A phenylalanine near the start of a helix stood out in this site, which ran along that helix and across the neighbouring strands. The target was an Alba-like domain-containing DNA/RNA-binding protein from green plants.

Target sequence: MAQEPEKVAAEQGANAAGESGDKKDEHAARIQVSLGKKPLFFYVNLAKKLMQQHGEVQLSALGFAMSNMVSVAEILKKEKLAVEKRLTTSIDTLSDQGRPRPVRKPKMEIVLVKSDTFDEIMAAEKAAADKAAAEEAAKEGADKKAADGAAKAES

The starting binder had 63 residues and presented two helices to the site: SERERESLEIIREFLFALLPALLEVRRSGAGSPASSSLEAALIRQLEEWAEIYLEAARREARQ

Folding the sequences together gives this model.
Amino acid sequence: MAQEPEKVAAEQGANAAGESGDKKDEHAARIQVSLGKKPLFFYVNLAKKLMQQHGEVQLSALGFAMSNMVSVAEILKKEKLAVEKRLTTSIDTLSDQGRPRPVRKPKMEIVLVKSDTFDEIMAAEKAAADKAAAEEAAKEGADKKAADGAAKAES
Amino acid sequence: SERERESLEIIREFLFALLPALLEVRRSGAGSPASSSLEAALIRQLEEWAEIYLEAARREARQ
């Protein structure tokens, strides 16, 4: 009861309201940001994808990965793709994966929702990417056709 | 008391993780209204965890 309760009290309003249909969105739209080798843009792009699919995304980070997580959130906000809905902190317990003893780690979570300009910006990005890909494919196809033609002329 | 010492250690670890996160938000969002709301949320979390730390420290000192 007294352990973690001051932070759980902040969650009490949402969880005490009972279970809602948001369970599937919550399970499908989560990203754990780590201090691994993945660049920040990996997480930014993944968050864009999940926001496109679900309307929101929940970022989570343990310990010092919190800095990377807020960097991801700030990038999305500066690009006008997201607004923060909720920021929560808690103590997470890691007891799985063959460990004999549980390890407690500080955790932060940020829920980001699509901004009013998300769809417009994503459509513009997709159009630009599709145009660039079409130009690259046309160039590659022209180069291949020229190479094939040269090979035939030699025979 | 042992549990309280462990709680103080994890809360201290929390504060050390939150400070670089706050500095990152301030560095990246200087002058932007959107980043000020995330900064405010981080400051509130720092304040809340600091209060939890002080309460735990007072409790440990009494034991």

All structures and effects on binding described here were computed, and none was measured.

## Round 1: L38Y

The binder's Leu38, in its second helix, lay against the target's Glu74 and made a backbone hydrogen bond to Glu84. With L38Y, predicted association was strongly disfavored relative to the starting design. No reliable pose emerged, perhaps because the ring was too bulky here.

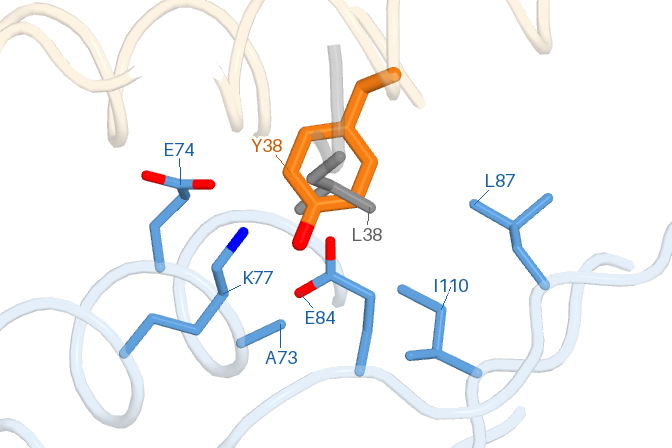
L38Y overlaid on the earlier pose near target Glu74 and Glu84, with the old side chain gray, the new one orange and target residues blue. In every panel, a dashed line is a polar contact in that particular model; the text counts only contacts that most of the models share.

## Round 2: A17S and S28R

In the binder's first helix, Ala17 touched the target's Gly63 and Met66, while Ser28 offered only a backbone hydrogen bond to Lys78. The double variant was predicted to bind more strongly and became the working design. Ser17 kept alanine's contacts, and Arg28 added packing along the target's Ser71, Glu74 and Ile75. Arginine's reach may have helped, but neither change was tested alone.

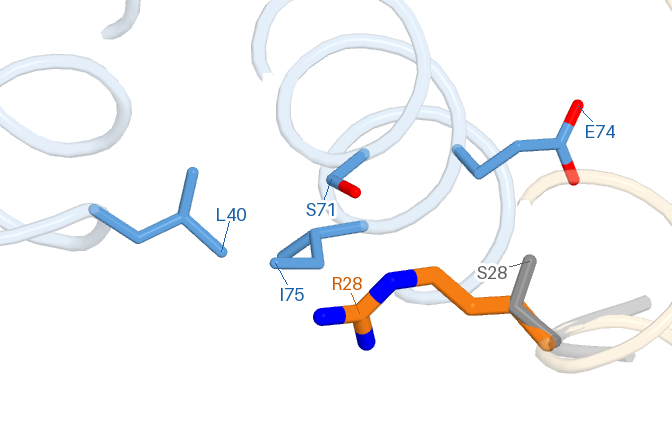
S28R beside target Ser71, Glu74 and Ile75.

## Round 3: F14R

The binder's Phe14, in the first helix, covered the target's Thr89, Ser90, Ile91 and Pro106. Relative to the working design, F14R made the modelled interaction much weaker. The pose shifted, and Arg14 hydrogen-bonded to the backbone of the target's Arg104, close to Lys105, which lost its salt bridge to binder Glu13. Charge repulsion and lost hydrophobic packing probably both contributed.

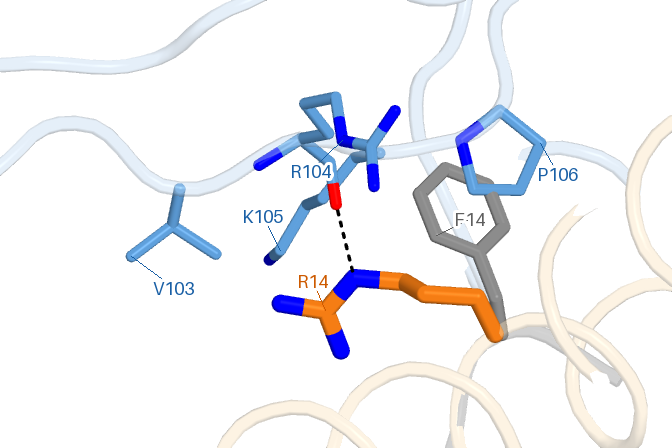
F14R near target Arg104, Lys105 and Pro106, with the old binder overlaid on the new pose.

## Round 4: V25H

The binder's Val25, in the first helix, rested on the target's Val70 and Glu74. For the binder carrying V25H, computed association was heavily disfavored. It had no dependable pose, suggesting that a larger, polar ring fitted poorly against Val70.

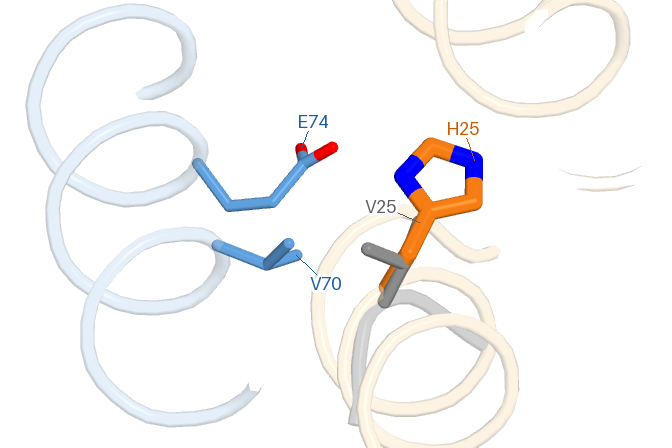
V25H beside target Val70 and Glu74.

## Round 5: E24F and V25R

The binder's Glu24 packed against the target's Val70 and Ser71 and hydrogen-bonded to the latter, while Val25 met Val70 and Glu74. The variant with both replaced was expected to bind far less strongly. Its placement was uncertain. Phenylalanine cannot supply that hydrogen bond and arginine may have crowded Val70, but their effects could not be separated.

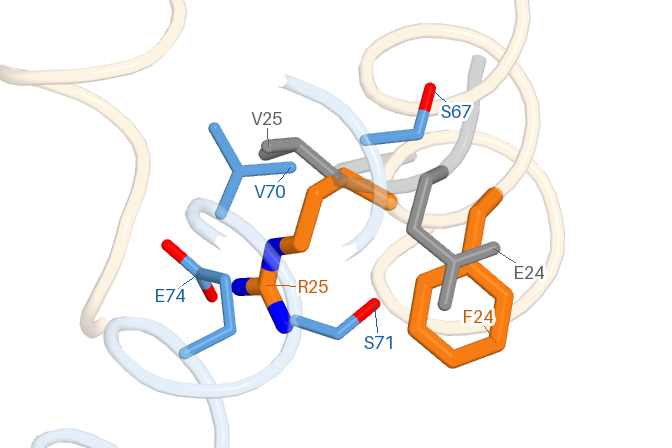
E24F and V25R overlaid on the earlier pose near target Val70, Ser71 and Glu74.

## Round 6: E24R and V25A

The same binder pair, over the target's Val70, Ser71 and Glu74, became arginine and alanine. This made the predicted interaction weaker. Arg24 lay on the target's Ser67 and hydrogen-bonded to Asn68 and Ser71, but left Val70, which Ala25 only grazed. The new bonding apparently did not repay the lost packing.

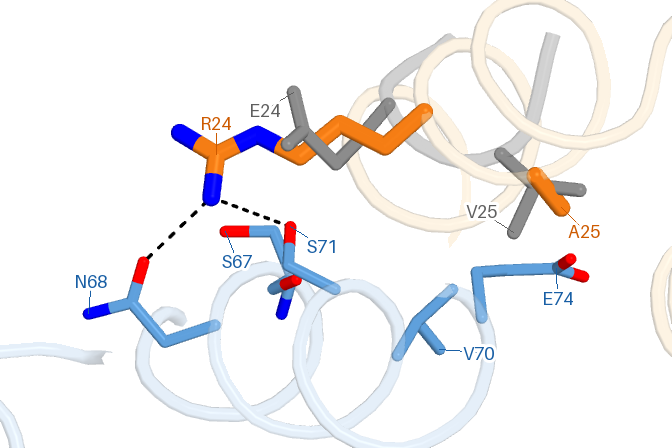
E24R and V25A near target Ser67, Asn68, Val70 and Ser71.

## Round 7: E24R and V25G

Arginine again replaced the binder's Glu24 at the target's Ser71, and glycine replaced Val25 at Val70 and Glu74. Modelled association was strongly disfavored against the working design, with no credible pose. Only a methyl group distinguished this variant from the previous one, so the steeper loss pointed to glycine, which offers no side chain and tends to destabilize helices.

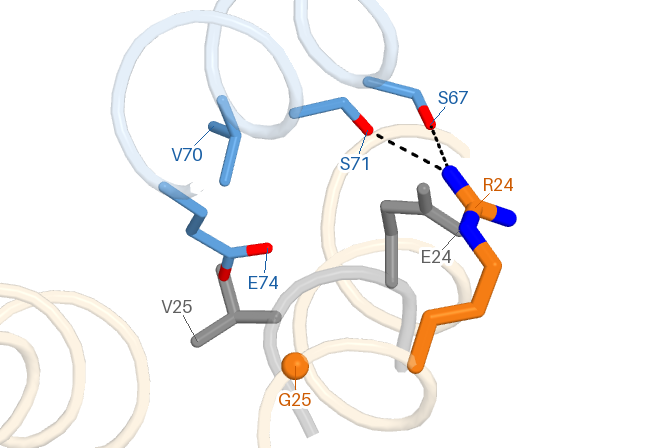
E24R and V25G near target Val70, Ser71 and Glu74.

## Round 8: R28P

The binder's Arg28 lay along the target's Ser71, Glu74 and Ile75, with a backbone hydrogen bond to Lys78. The R28P variant was predicted to bind much less strongly. Pro28 held no stable contact with the target. Proline lacks arginine's reach and may also have distorted the helix.

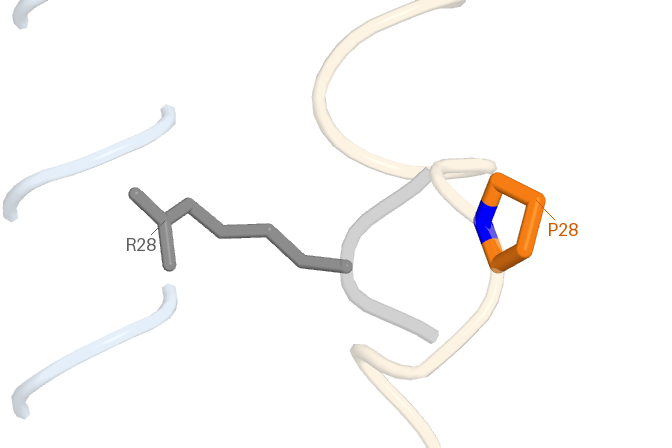
R28P with the old binder overlaid on the new pose and no target residue close enough to draw.

## Round 9: F14Y

F14Y added a hydroxyl to the binder ring covering the target's Thr89, Ser90, Ile91 and Pro106. It made the computed interaction far weaker. Tyr14 hydrogen-bonded to the target backbone at Ser90 and Lys107 but left Ile91, and binder Trp49 lost its hydrogen bond to Thr89. Accommodating a polar tip probably disturbed the surrounding fit.

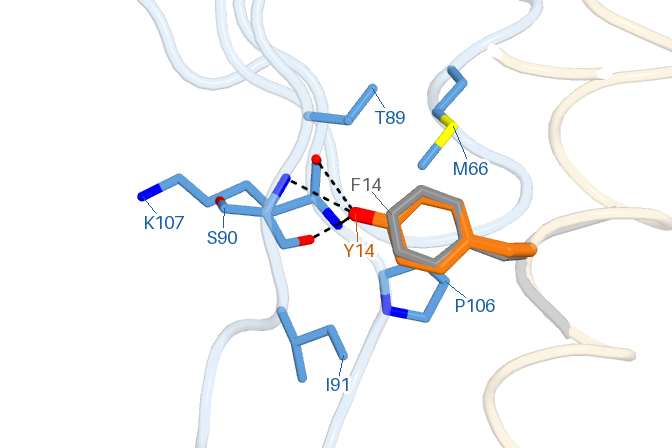
F14Y near target Thr89, Ser90, Pro106 and Lys107, with the old binder overlaid on the new pose.

## Round 10: E24L and L42F

The binder's Glu24 hydrogen-bonded to the target's Ser71, and Leu42, in the second helix, touched Met108. With both changed, predicted association was heavily disfavored, and the model found no convincing pose. The missing hydrogen bond, the added bulk or both could have been responsible.

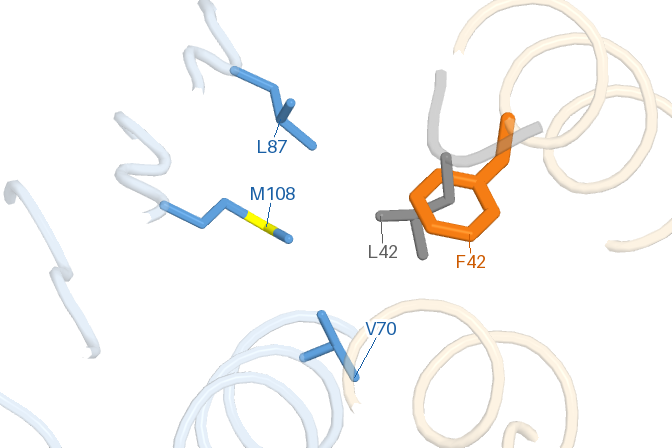
L42F overlaid on the earlier pose near target Val70, Leu87 and Met108.

## Round 11: P20M

The binder's Pro20, within the first helix, touched the target's Phe64. The P20M variant was expected to bind more strongly and became the working design. Met20 merely brushed the target's Ser67, so its contacts did not explain the gain. Removing a proline may have made the helix more regular.

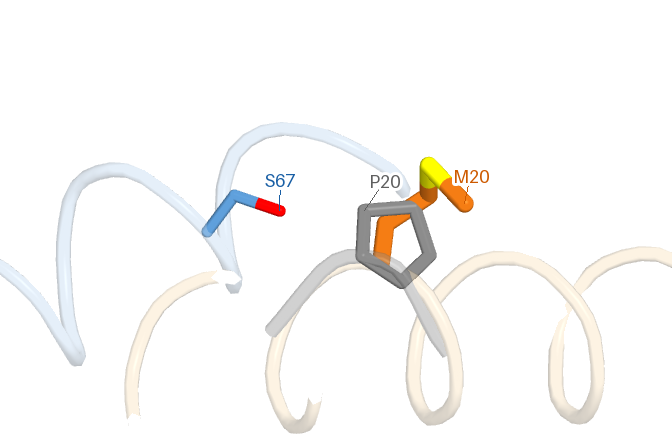
P20M near target Ser67, with the old binder overlaid on the new pose.

## Round 12: L38F

The binder's Leu38 now packed against the target's Val70, Glu74 and Glu84. L38F made the modelled interaction much weaker. Phe38 settled on the target's Glu84, Leu87 and Ile110, abandoning Val70 and Glu74. Together with the tyrosine result, this suggested that aromatic shape was the problem, with or without a hydroxyl.

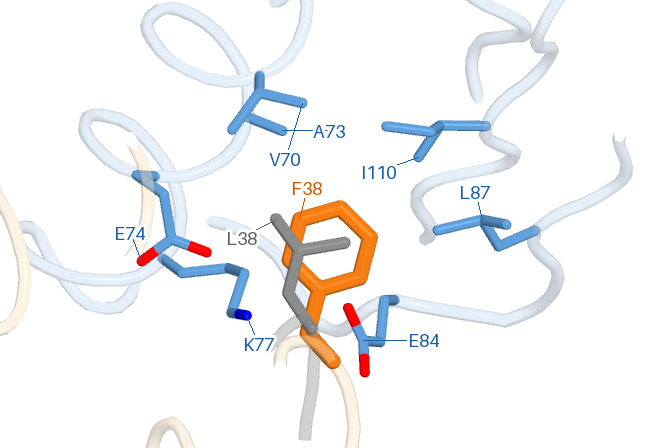
L38F among target Val70, Glu74, Glu84, Leu87 and Ile110.

## Round 13: Q45E

The binder's Gln45, in the second helix, lay on the target's Leu87 and Thr89 and hydrogen-bonded to the threonine. With Q45E, predicted association was on par with the working design, which stayed unchanged. Glu45 kept the same contacts, probably because it has a similar shape and can also accept a hydrogen bond.

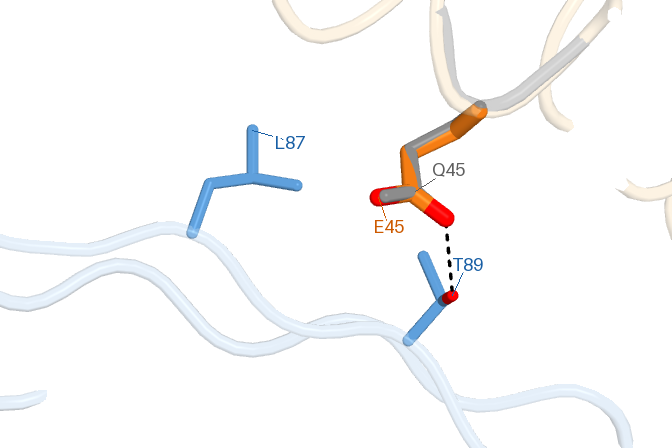
Q45E beside target Leu87 and Thr89.

## Round 14: R28W

The binder's Arg28 now hydrogen-bonded to the target's Ser71 and packed against it and Ile75. The R28W variant was predicted to bind about as strongly, and arginine was retained. Trp28 preserved those contacts and also reached the target's Glu74 and Lys78. Reach and hydrogen bonding seemed to matter more here than positive charge.

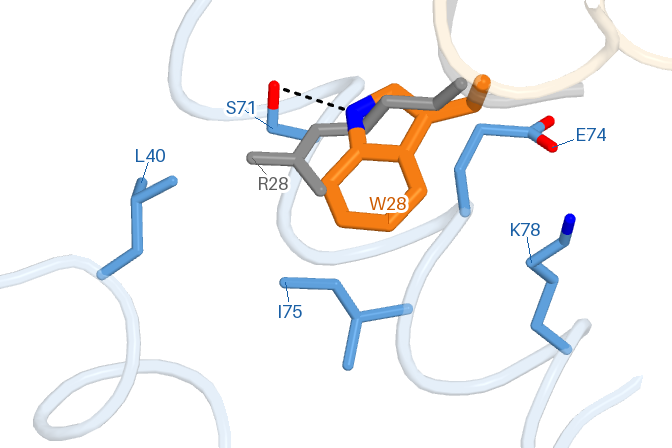
R28W along target Ser71, Glu74, Ile75 and Lys78.

## Round 15: V25D and S37Y

The binder's Val25 sat on the target's Val70 and Glu74, and Ser37, in the second helix, hydrogen-bonded to Glu84. Replacing both made the computed interaction far weaker and left no trustworthy pose. Aspartate could have repelled Glu74, or tyrosine could have been too large for serine's place.

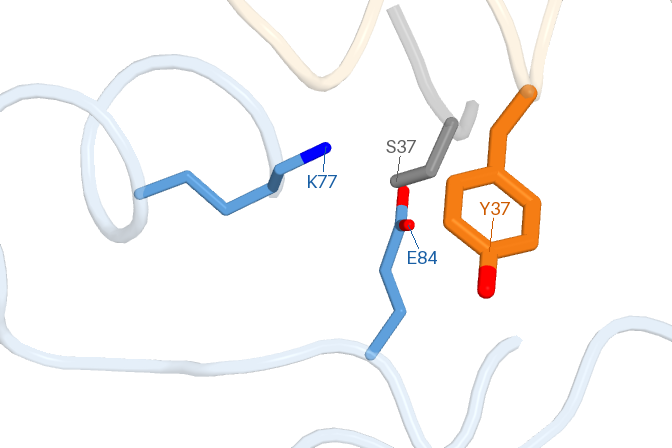
S37Y overlaid on the earlier pose near target Lys77 and Glu84.

## Round 16: I10Q and R28I

In the binder's first helix, Ile10 touched the target's Ile91 and Arg104, while Arg28 engaged Ser71 and Ile75. For the double variant, predicted association was strongly disfavored. Gln10 only skimmed the target's Val103 and Arg104, and the salt bridge from binder Glu13 to Lys105 disappeared. Ile28 lost Ile75 and the Ser71 hydrogen bond, so either change could have been costly.

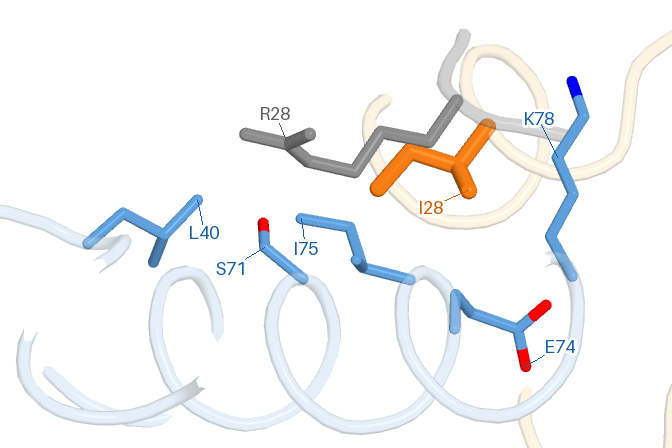
R28I near target Ser71, Glu74, Ile75 and Lys78.

## Round 17: I10E

The binder's Ile10, against the target's Ile91 and Arg104, was now changed alone. The I10E variant was expected to bind much less strongly. Glu10 formed a salt bridge with Arg104 but, like glutamine, left Ile91. The hydrophobic contact was probably worth more than the charge pair.

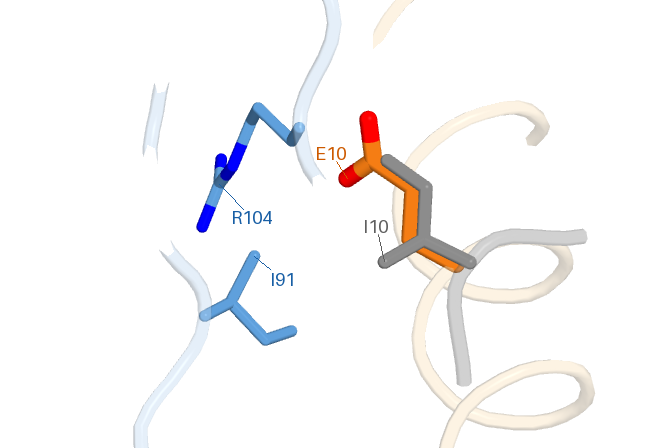
I10E beside target Ile91 and Arg104.

## Round 18: M20I

The binder's Met20 lightly touched the target's Ser67. M20I made the modelled interaction neither stronger nor weaker, and methionine stayed. Ile20 packed against the target's Phe64, as proline had. This fitted the idea that the earlier gain came from removing proline.

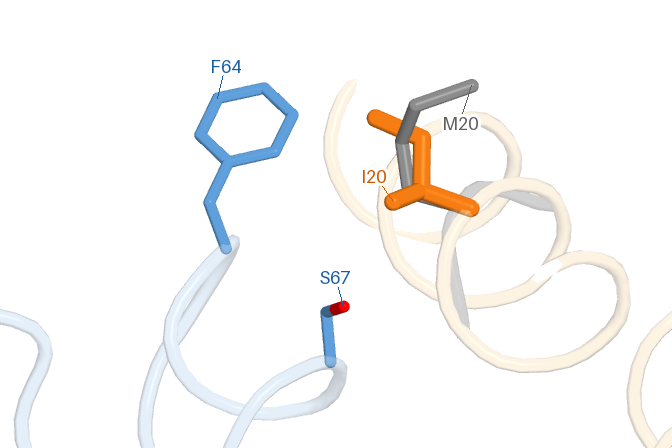
M20I near target Phe64 and Ser67.

## Round 19: F14M

The binder's Phe14 now spanned the target's Met66, Thr89, Ser90, Ile91, Pro106 and Lys107. With F14M, predicted association was favored over the working design, and the change was kept. Met14 touched only Thr89, Ser90 and Pro106, while binder Ile10 gained the target's Lys105 and Met20 gained a backbone hydrogen bond to Ser67. A flexible, nonpolar side chain may have let the helix settle better.

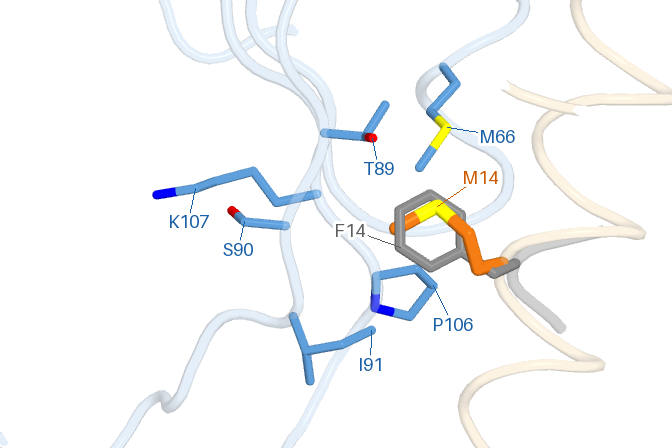
F14M near target Thr89, Ser90 and Pro106.

## The final design and the target's preferences

The best design carried F14M, A17S, P20M and S28R. It had a confidently modelled interface and was predicted to bind far more strongly than the start.

Final sequence: SERERESLEIIREMLFSLLMALLEVRRRGAGSPASSSLEAALIRQLEEWAEIYLEAARREARQ

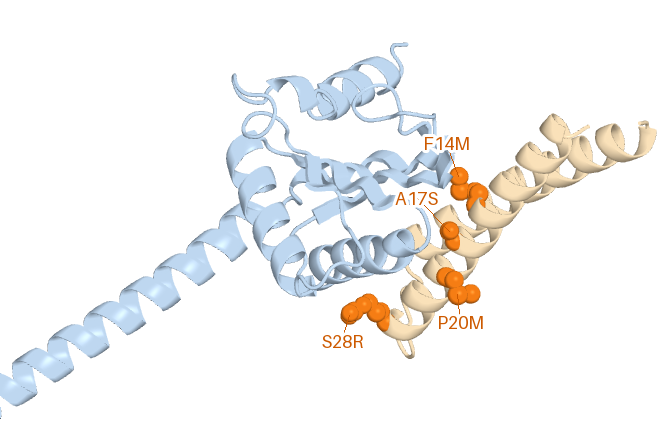
The final complex, with the target pale blue, the binder pale orange and the side chains that differ from the start as orange spheres.

The predictions favored aliphatic side chains at the binder's main packing positions: isoleucine at 10 against the target's Ile91, methionine at 14 over Thr89 and Pro106, valine at 25 against Val70, and leucine at 38 between Val70, Glu74 and Glu84. Binder position 20, near the target's Phe64, did equally well with methionine or isoleucine. Position 28 suited a large hydrogen-bonding residue, arginine or tryptophan, reaching the target's Ser71 and Ile75, and position 45 accepted glutamine or glutamate at Thr89.

The binder's Glu24, Ser37 and Leu42 were replaced only in paired changes, all predicted to be unfavorable, so their individual importance remained uncertain. Binder Glu13, Phe16 and Trp49, contacting the target's Lys105, Phe64 and Thr89 respectively, were never varied.

The predictions argued against proline at binder positions 20 and 28, aromatic rings at 38, histidine or glycine at 25, and polar replacements at 10 and 14. At those last two positions, new salt bridges or hydrogen bonds did not appear to compensate for disturbed packing.